User: The target is a bacterial zinc-finger domain-containing protein, or possibly one domain of it: MKQLLEAIALTQDDEIDCSTCLDLVPIYVDRELAGADPARELPALRQHLAVCRECLEEYEALRELARLEAAGGLPGRQELLRQLRQQRPSA

The starting design is an 89-residue minibinder: DDEAEEEIEEVIEQLIEMLMRHIERRGLPSAPRFVRFFRRLLRRFRSFRAPRRRRRRPPSPREELVEFARFMLRRGLRFLAEVLIELLQ

Predicted starting complex, target first:
């Protein structure tokens, strides 16, 4: 909630830059996956995604990763750790 | 140290490769998007570790991994950050 209020405050202007957009995309994705309507909550962010291909690509990748995680489509954390430790035995 | 930096970068690359292979195995149409995203992430990580980090002493490999995990959290990559943090435990 505090993060959403801060995002709203940062997007009161009609336009935002790429740095602000990329900082707020994770909040946008969280709201979207929670069933909210972040396009209405953060309209300047949505507008920036409409005109900036690089920020849009970042948002789409993060959204898809978050969807995979929520659906159980990513590998198990313990499986990844076991493989990483096996390939990189440290002292 | 050169060896510590190589080890951390290799761990991150291996993790990303494992995720990409998993995504490709599922046949998702977004696979090329993930490849571009992760390559940009690695470039930013290498830039983040560049000499602009002037400290009184160089960070240990553990400290660098924690810093990268924080970087990933800022980018909304909680799953990857949590794997890296747990690797330190």
């Amino acid at each position: 909630m505090k993060q959403l209020l801060e995002a709203i405050a940062l997007t009161q202007d009609d336009e935002i830059d790429c740095s602000t957009c990329l900082d707020l995309v994770p909040i946008y994705v969280d709201r979207e996956l929670a069933g909210a309507d972040p396009a209405r909550e953060l309209p300047a962010l949505r507008q920036h995604l409409a005109v900036c291909r690089e920020c849009l690509e970042e948002y789409e990748a993060l959204r898809e990763l978050a969807r995979l995680e929520a659906a159980g489509g990513l590998p198990g954390r313990q499986e990844l750790l076991r493989q990483l430790r096996q390939q990189r035995p440290s002292a | 140290d050169d060896e510590a930096e190589e080890e951390i970068e290799e761990v991150i690359e291996q993790l990303i490769e494992m995720l990409m292979r998993h995504i490709e195995r599922r046949g998702l149409p977004s696979a090329p998007r993930f490849v571009r995203f992760f390559r940009r992430l690695l470039r930013r990580f290498r830039s983040f570790r560049a000499p602009r980090r002037r400290r009184r002493r160089p960070p240990s490999p553990r400290e660098e991994l924690v810093e990268f995990a924080r970087f990933m959290l800022r980018r909304g990559l909680r799953f990857l950050a949590e794997v890296l943090i747990e690797l330190l435990q």

Where does it sit?

Model: Binder helices 1 and 4 cover a hydrophobic stretch of the target, including L74, P75, L80, L81 and L84, near R77, R85 and R88. Binder helix 2 lies along target A61 and L65 and the acidic E57, E58 and E60. All structures and outcomes here come from prediction, and none is measured.

User: Each trial mutates the best binder so far, the parent sequence. Does R to L at position 33, with P to L at position 59, damage the interface?

Model: No, it likely benefits binding, and both mutations enter the parent sequence. In helix 2, L33 gives up arginine's salt bridge to target E60 but still rests against E60 and A61, suggesting that nonpolar contact suffices. Loop position 59 makes no lasting target contact either way. Neither mutation can take the credit alone.

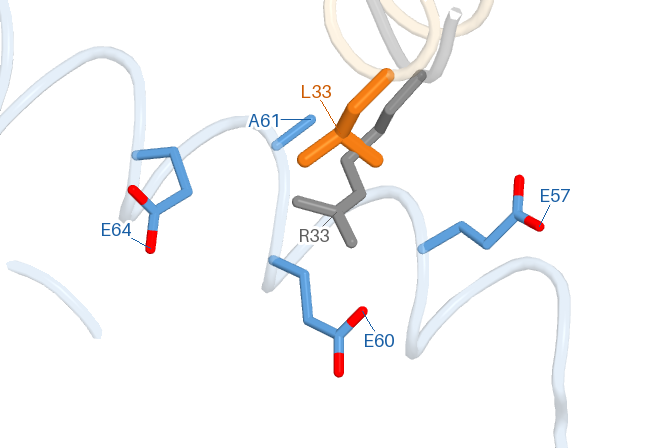
R to L at position 33 near target E57, E60, A61 and E64, with the old side chain gray, the new one orange and the target blue. Only one of the repeated predictions is pictured each time, with dashes for its possible hydrogen bonds; some don't hold up in repeat predictions, and the text doesn't count them.

User: Briefly: E to R at position 10 and binding?

Model: No real effect is predicted, so the parent sequence stands. Neither residue holds on to the target from this helix 1 position, which may be why reversing the charge matters little.

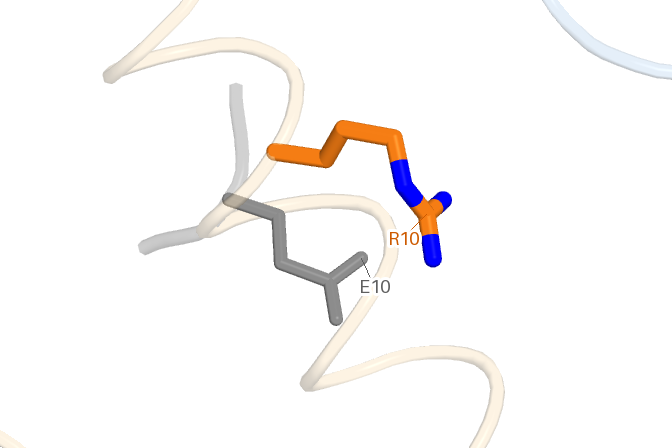
E to R at position 10, with no target residue close enough to draw.

User: Summarise the binding consequence of R to M at position 44 with V to Q at position 83.

Model: Greatly reduced predicted binding, and both are dropped. In the parent sequence, R44 in helix 2 only grazes target L22, while V83 in helix 4 nestles against target R77 and L81. The variant cannot be placed reliably, so its contacts are unknown. A polar amide may suit valine's greasy site poorly, but losing the arginine could also matter.

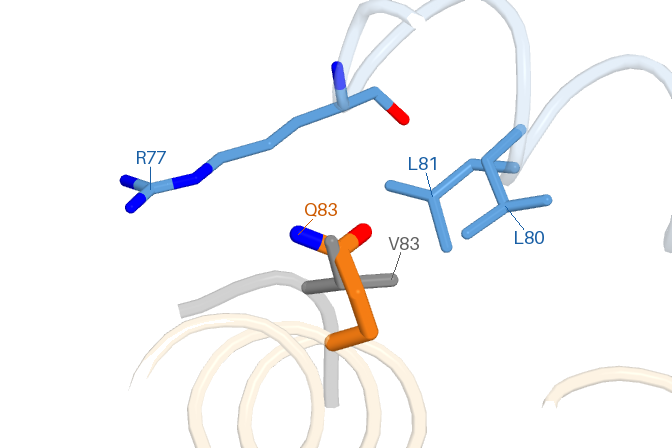
V to Q at position 83, with target R77, L80 and L81.

User: Would L to I at position 33 with F to Y at position 79 count as affinity-maturing?

Model: No, predicted affinity erodes, and neither is kept. I33 touches target E60 and A61 as leucine does. In helix 4, Y79 retains contact with target L74, R77 and L80 and adds a hydrogen bond to the P75 backbone. These contacts don't explain the loss, though isoleucine's branching generally suits helices less well.

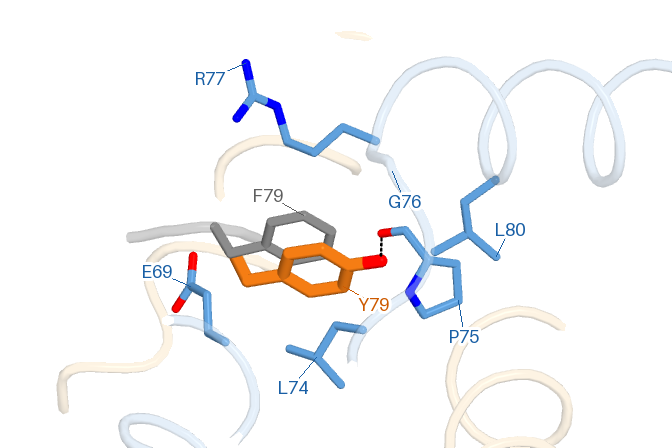
F to Y at position 79, with target E69, L74, P75, G76, R77 and L80.

User: Can you tell me whether F to Y at position 38 damages the interface?

Model: Yes, binding likely suffers, so phenylalanine stays. F38 in helix 2 presses against target L65, whereas tyrosine only brushes it. The hydroxyl is probably awkward to accommodate beside a leucine.

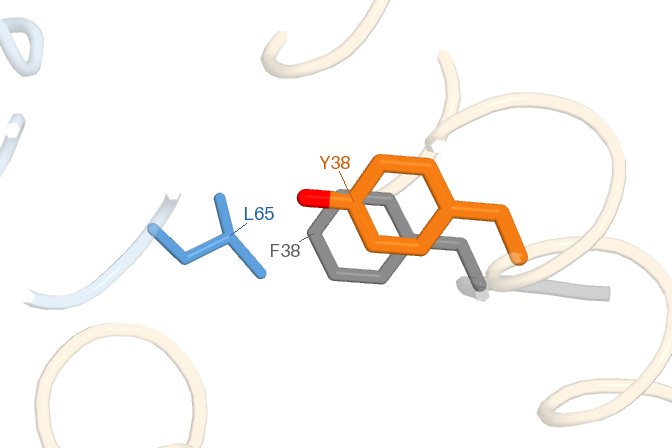
F to Y at position 38, beside target L65.

User: In short, E to Y at position 7 and binding?

Model: Essentially no predicted effect, and the parent sequence is unchanged. In helix 1, a salt bridge to target R88 gives way to a ring lying against that arginine, apparently an even trade.

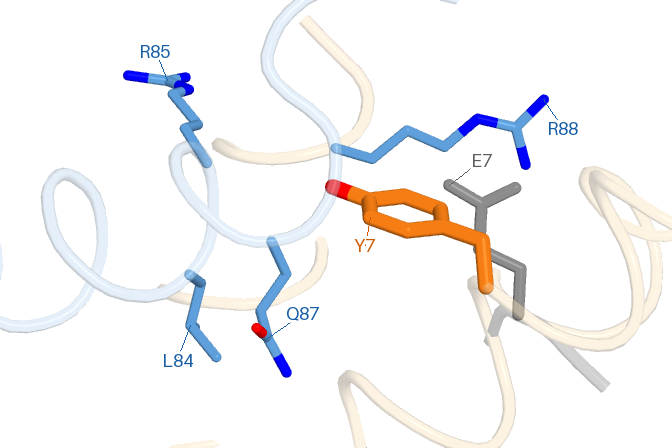
E to Y at position 7, the old binder overlaid on the new pose, with target L84, R85, Q87 and R88.

User: Sum up the consequence of F to L at position 34 with L to Y at position 87.

Model: Enhanced predicted binding, and both carry forward. In helix 2, F34 meets target E64 and L65, while the smaller leucine meets A61 and L65. In helix 4, Y87 keeps leucine's partners, target L81, L84 and R85. Binder V11 and V83 also reach target L84 and L80, respectively. The binder may be seating more snugly, though the two contributions can't be separated.

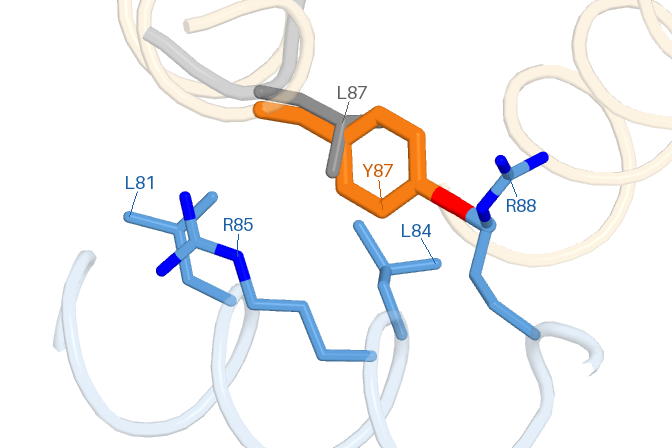
L to Y at position 87, with target L81, L84, R85 and R88.

User: Does E to Y at position 7 with G to Y at position 76 mature affinity?

Model: No, modelled affinity falls, and both are discarded. Y7 again swaps its salt bridge for contact with target R88. Loop residue G76 skims target P26, and tyrosine only skims P26 and L62, while neighbouring binder R75 loses its hold on target L22. Since Y7 alone is neutral on the earlier parent sequence, bulk replacing a flexible glycine is the likelier cause.

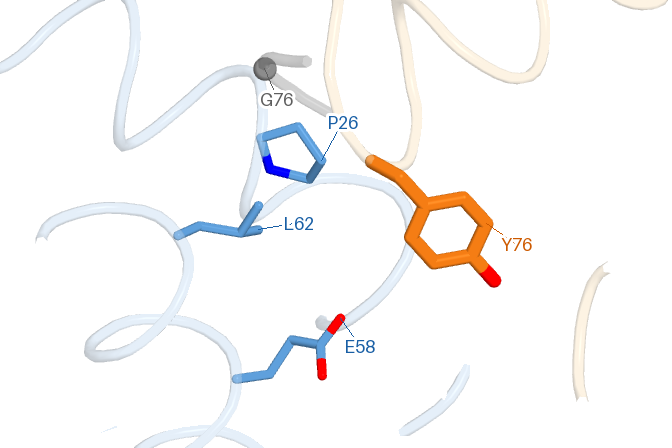
G to Y at position 76, the old binder overlaid on the new pose, with target P26, E58 and L62.

User: Is the interface harmed by R to A at position 74 with F to L at position 79?

Model: No, binding likely holds, though neither is adopted. Position 74 in helix 3 is marginal, with arginine grazing target P26 and alanine grazing D23 and P26. L79 loses target E69 but keeps L74, R77 and L80, so a ring seems dispensable there.

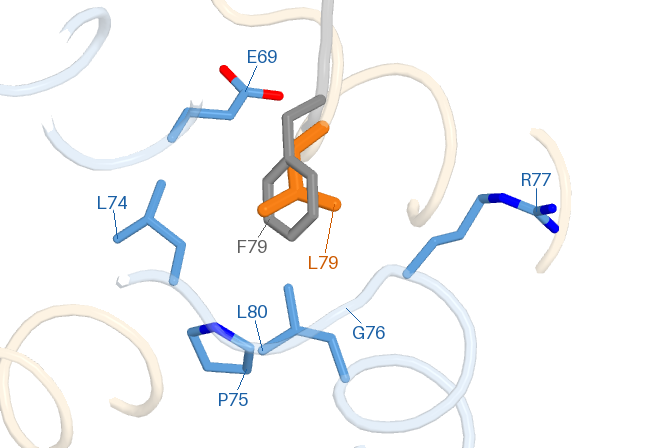
F to L at position 79, with target E69, L74, P75, G76, R77 and L80.

User: Briefly: L to K at position 33 with R to L at position 75?

Model: The pair impairs predicted binding and is set aside. K33 forms a salt bridge with target E60 but loses leucine's contact with E57. In helix 3, R75 forms salt bridges with target D23 and E58 and a hydrogen bond to the L22 backbone, whereas leucine merely brushes P26 and L62. Losing that network plausibly hurts, though lysine may contribute.

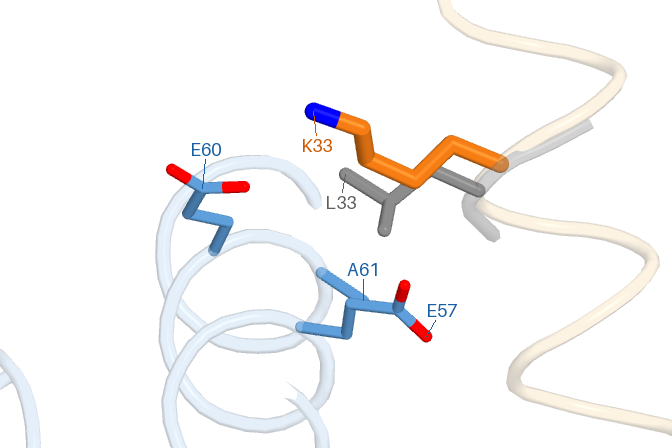
L to K at position 33, with target E57, E60 and A61.

User: Summarise what E to L at position 86 does to binding.

Model: Predicted binding is about unaltered, so glutamate remains. This helix 4 residue loses a salt bridge to target R77 and a hydrogen bond to Q78, but keeps its L81 contact and backbone hydrogen bond with R85. The lost bonds may be worth little, or be offset by leucine's greasier surface.

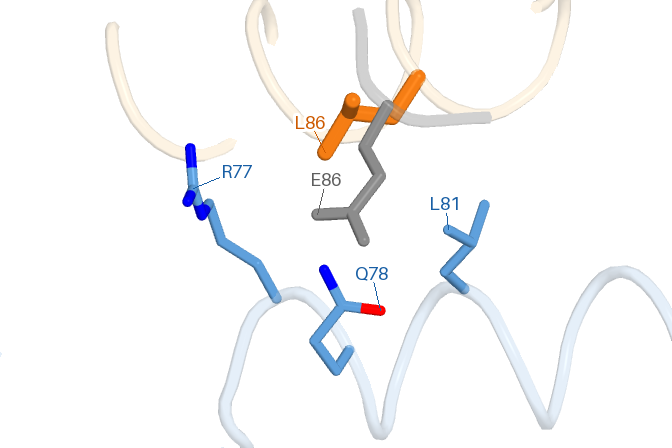
E to L at position 86, with target R77, Q78 and L81.

User: Would R to N at position 40 with V to Y at position 83 be affinity-maturing?

Model: No, expected affinity declines, and neither is retained. R40 in helix 2 forms salt bridges with target E57 and E58, while the short, neutral asparagine engages nothing consistently. Y83 keeps target R77 and L80 and hydrogen-bonds to the P75 backbone, but loses L81. Either loss could be responsible.

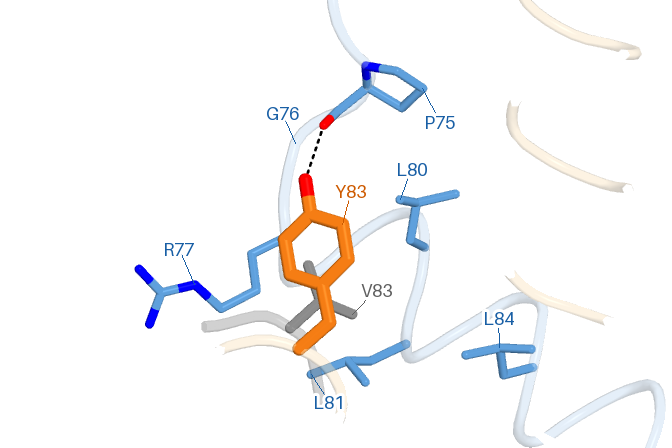
V to Y at position 83, with target P75, G76, R77, L80, L81 and L84.

User: Does L to Y at position 34 damage the interface?

Model: Yes, binding likely suffers badly, so leucine stays. Tyrosine keeps target L65, touches E64 and hydrogen-bonds to its backbone, but loses A61. The starting phenylalanine also has a ring, so the hydroxyl's extra length and polarity may be the trouble. The contacts alone don't explain so large a drop.

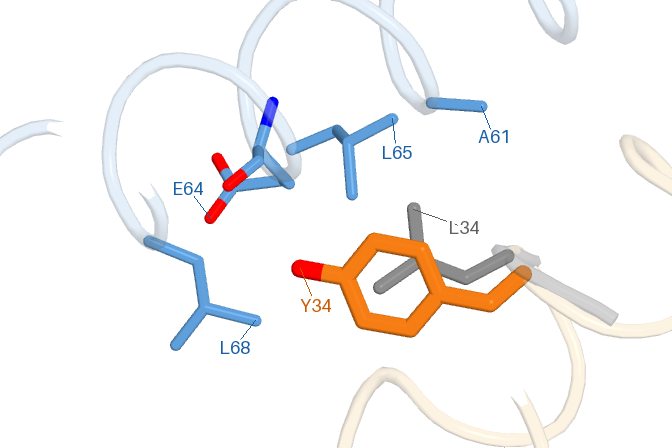
L to Y at position 34, with target A61, E64, L65 and L68.

User: In brief, L to M at position 19 and binding?

Model: It improves predicted binding and joins the parent sequence. Both residues lean on target P75 from helix 1, but with methionine, binder H22 gains contact with target L74, and binder F37 with target L65. The flexible side chain may let its surroundings settle closer.

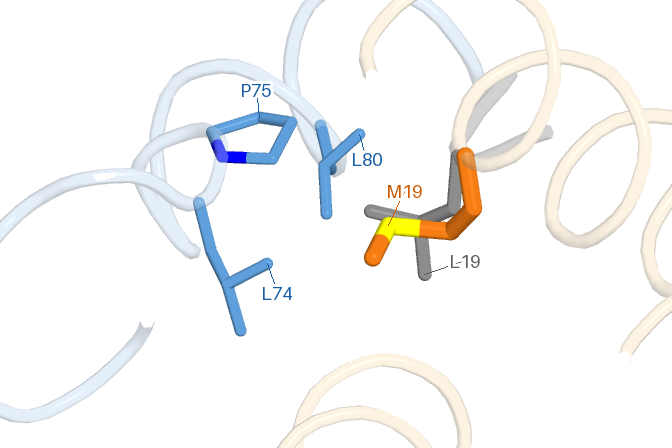
L to M at position 19, with target L74, P75 and L80.

User: Sum up the binding consequence of L to Q at position 41.

Model: Enhanced binding is predicted, and glutamine is carried forward. Leucine in helix 2 has no persistent target partner, whereas the amide hydrogen-bonds to target E58. A donor probably suits this acidic patch better. Contacts with target R88 also shift, with binder E10 and Q14 taking over from E7.

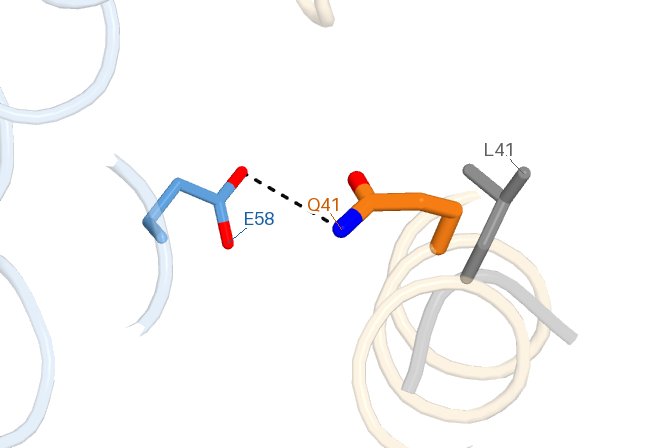
L to Q at position 41, beside target E58.

User: Would F to M at position 37 be considered affinity-maturing?

Model: No, it erodes predicted affinity and is not kept. From helix 2, the ring spans target E58, A61, L62 and L65, while methionine reaches only A61 and L62. The slimmer side chain seems to underfill this site.

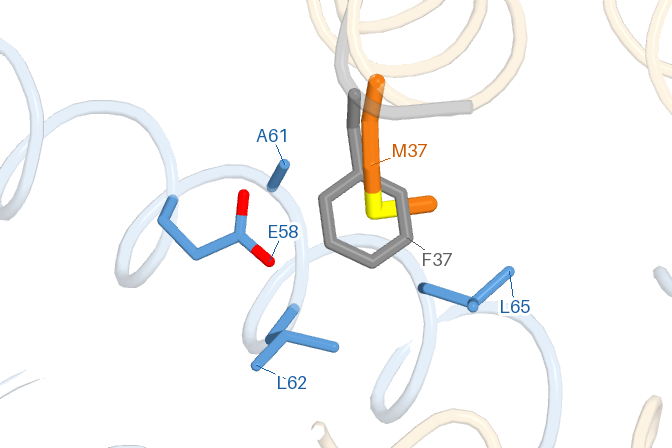
F to M at position 37, with target E58, A61, L62 and L65.

User: Which design is best overall?

Model: The one with M19, L33, L34, Q41, L59 and Y87. It is predicted to bind far better than the start, with a confidently modelled interface: DDEAEEEIEEVIEQLIEMMMRHIERRGLPSAPLLVRFFRRQLRRFRSFRAPRRRRRRPLSPREELVEFARFMLRRGLRFLAEVLIEYLQ

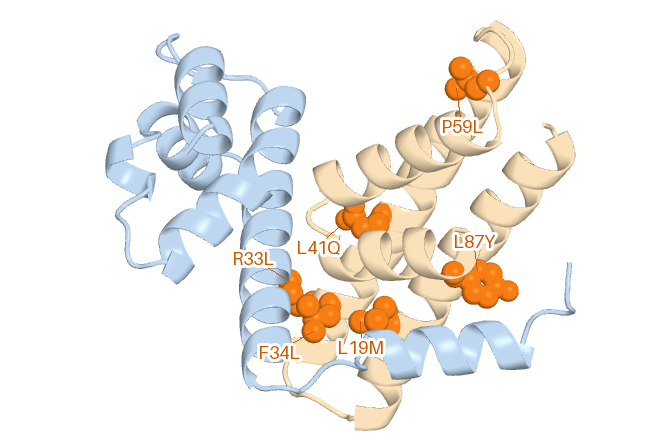
The final complex, with the target pale blue, the binder pale orange and side chains that differ from the start as orange spheres.

User: What does this target want from a binder?

Model: The predictions favor hydrophobic cover around target A61, L62 and L65, from leucine at binder position 34 and phenylalanine at 37 and 38, with leucine alongside at 33. Over the target's L74 to L84 stretch, they favor methionine at 19, a compact valine at 83, phenylalanine or leucine at 79, and tyrosine at 87. Target D23, E57 and E58 suit positive charges and hydrogen-bond donors, supplied by binder R40, Q41 and R75. The evidence for 33, 40, 75, 79, 83 and 87 comes only from paired mutations.

Binder positions 7, 10 and 86 appear tolerant. The predictions disfavor tyrosine at 34 or 38, methionine at 37 and, less certainly, bulk at 76 or removing the arginines that face the acidic patch. An extra hydrogen bond is no guarantee: it accompanies a predicted gain beside target E58, but a large predicted loss at binder position 34, next to the hydrophobic L65 of the target.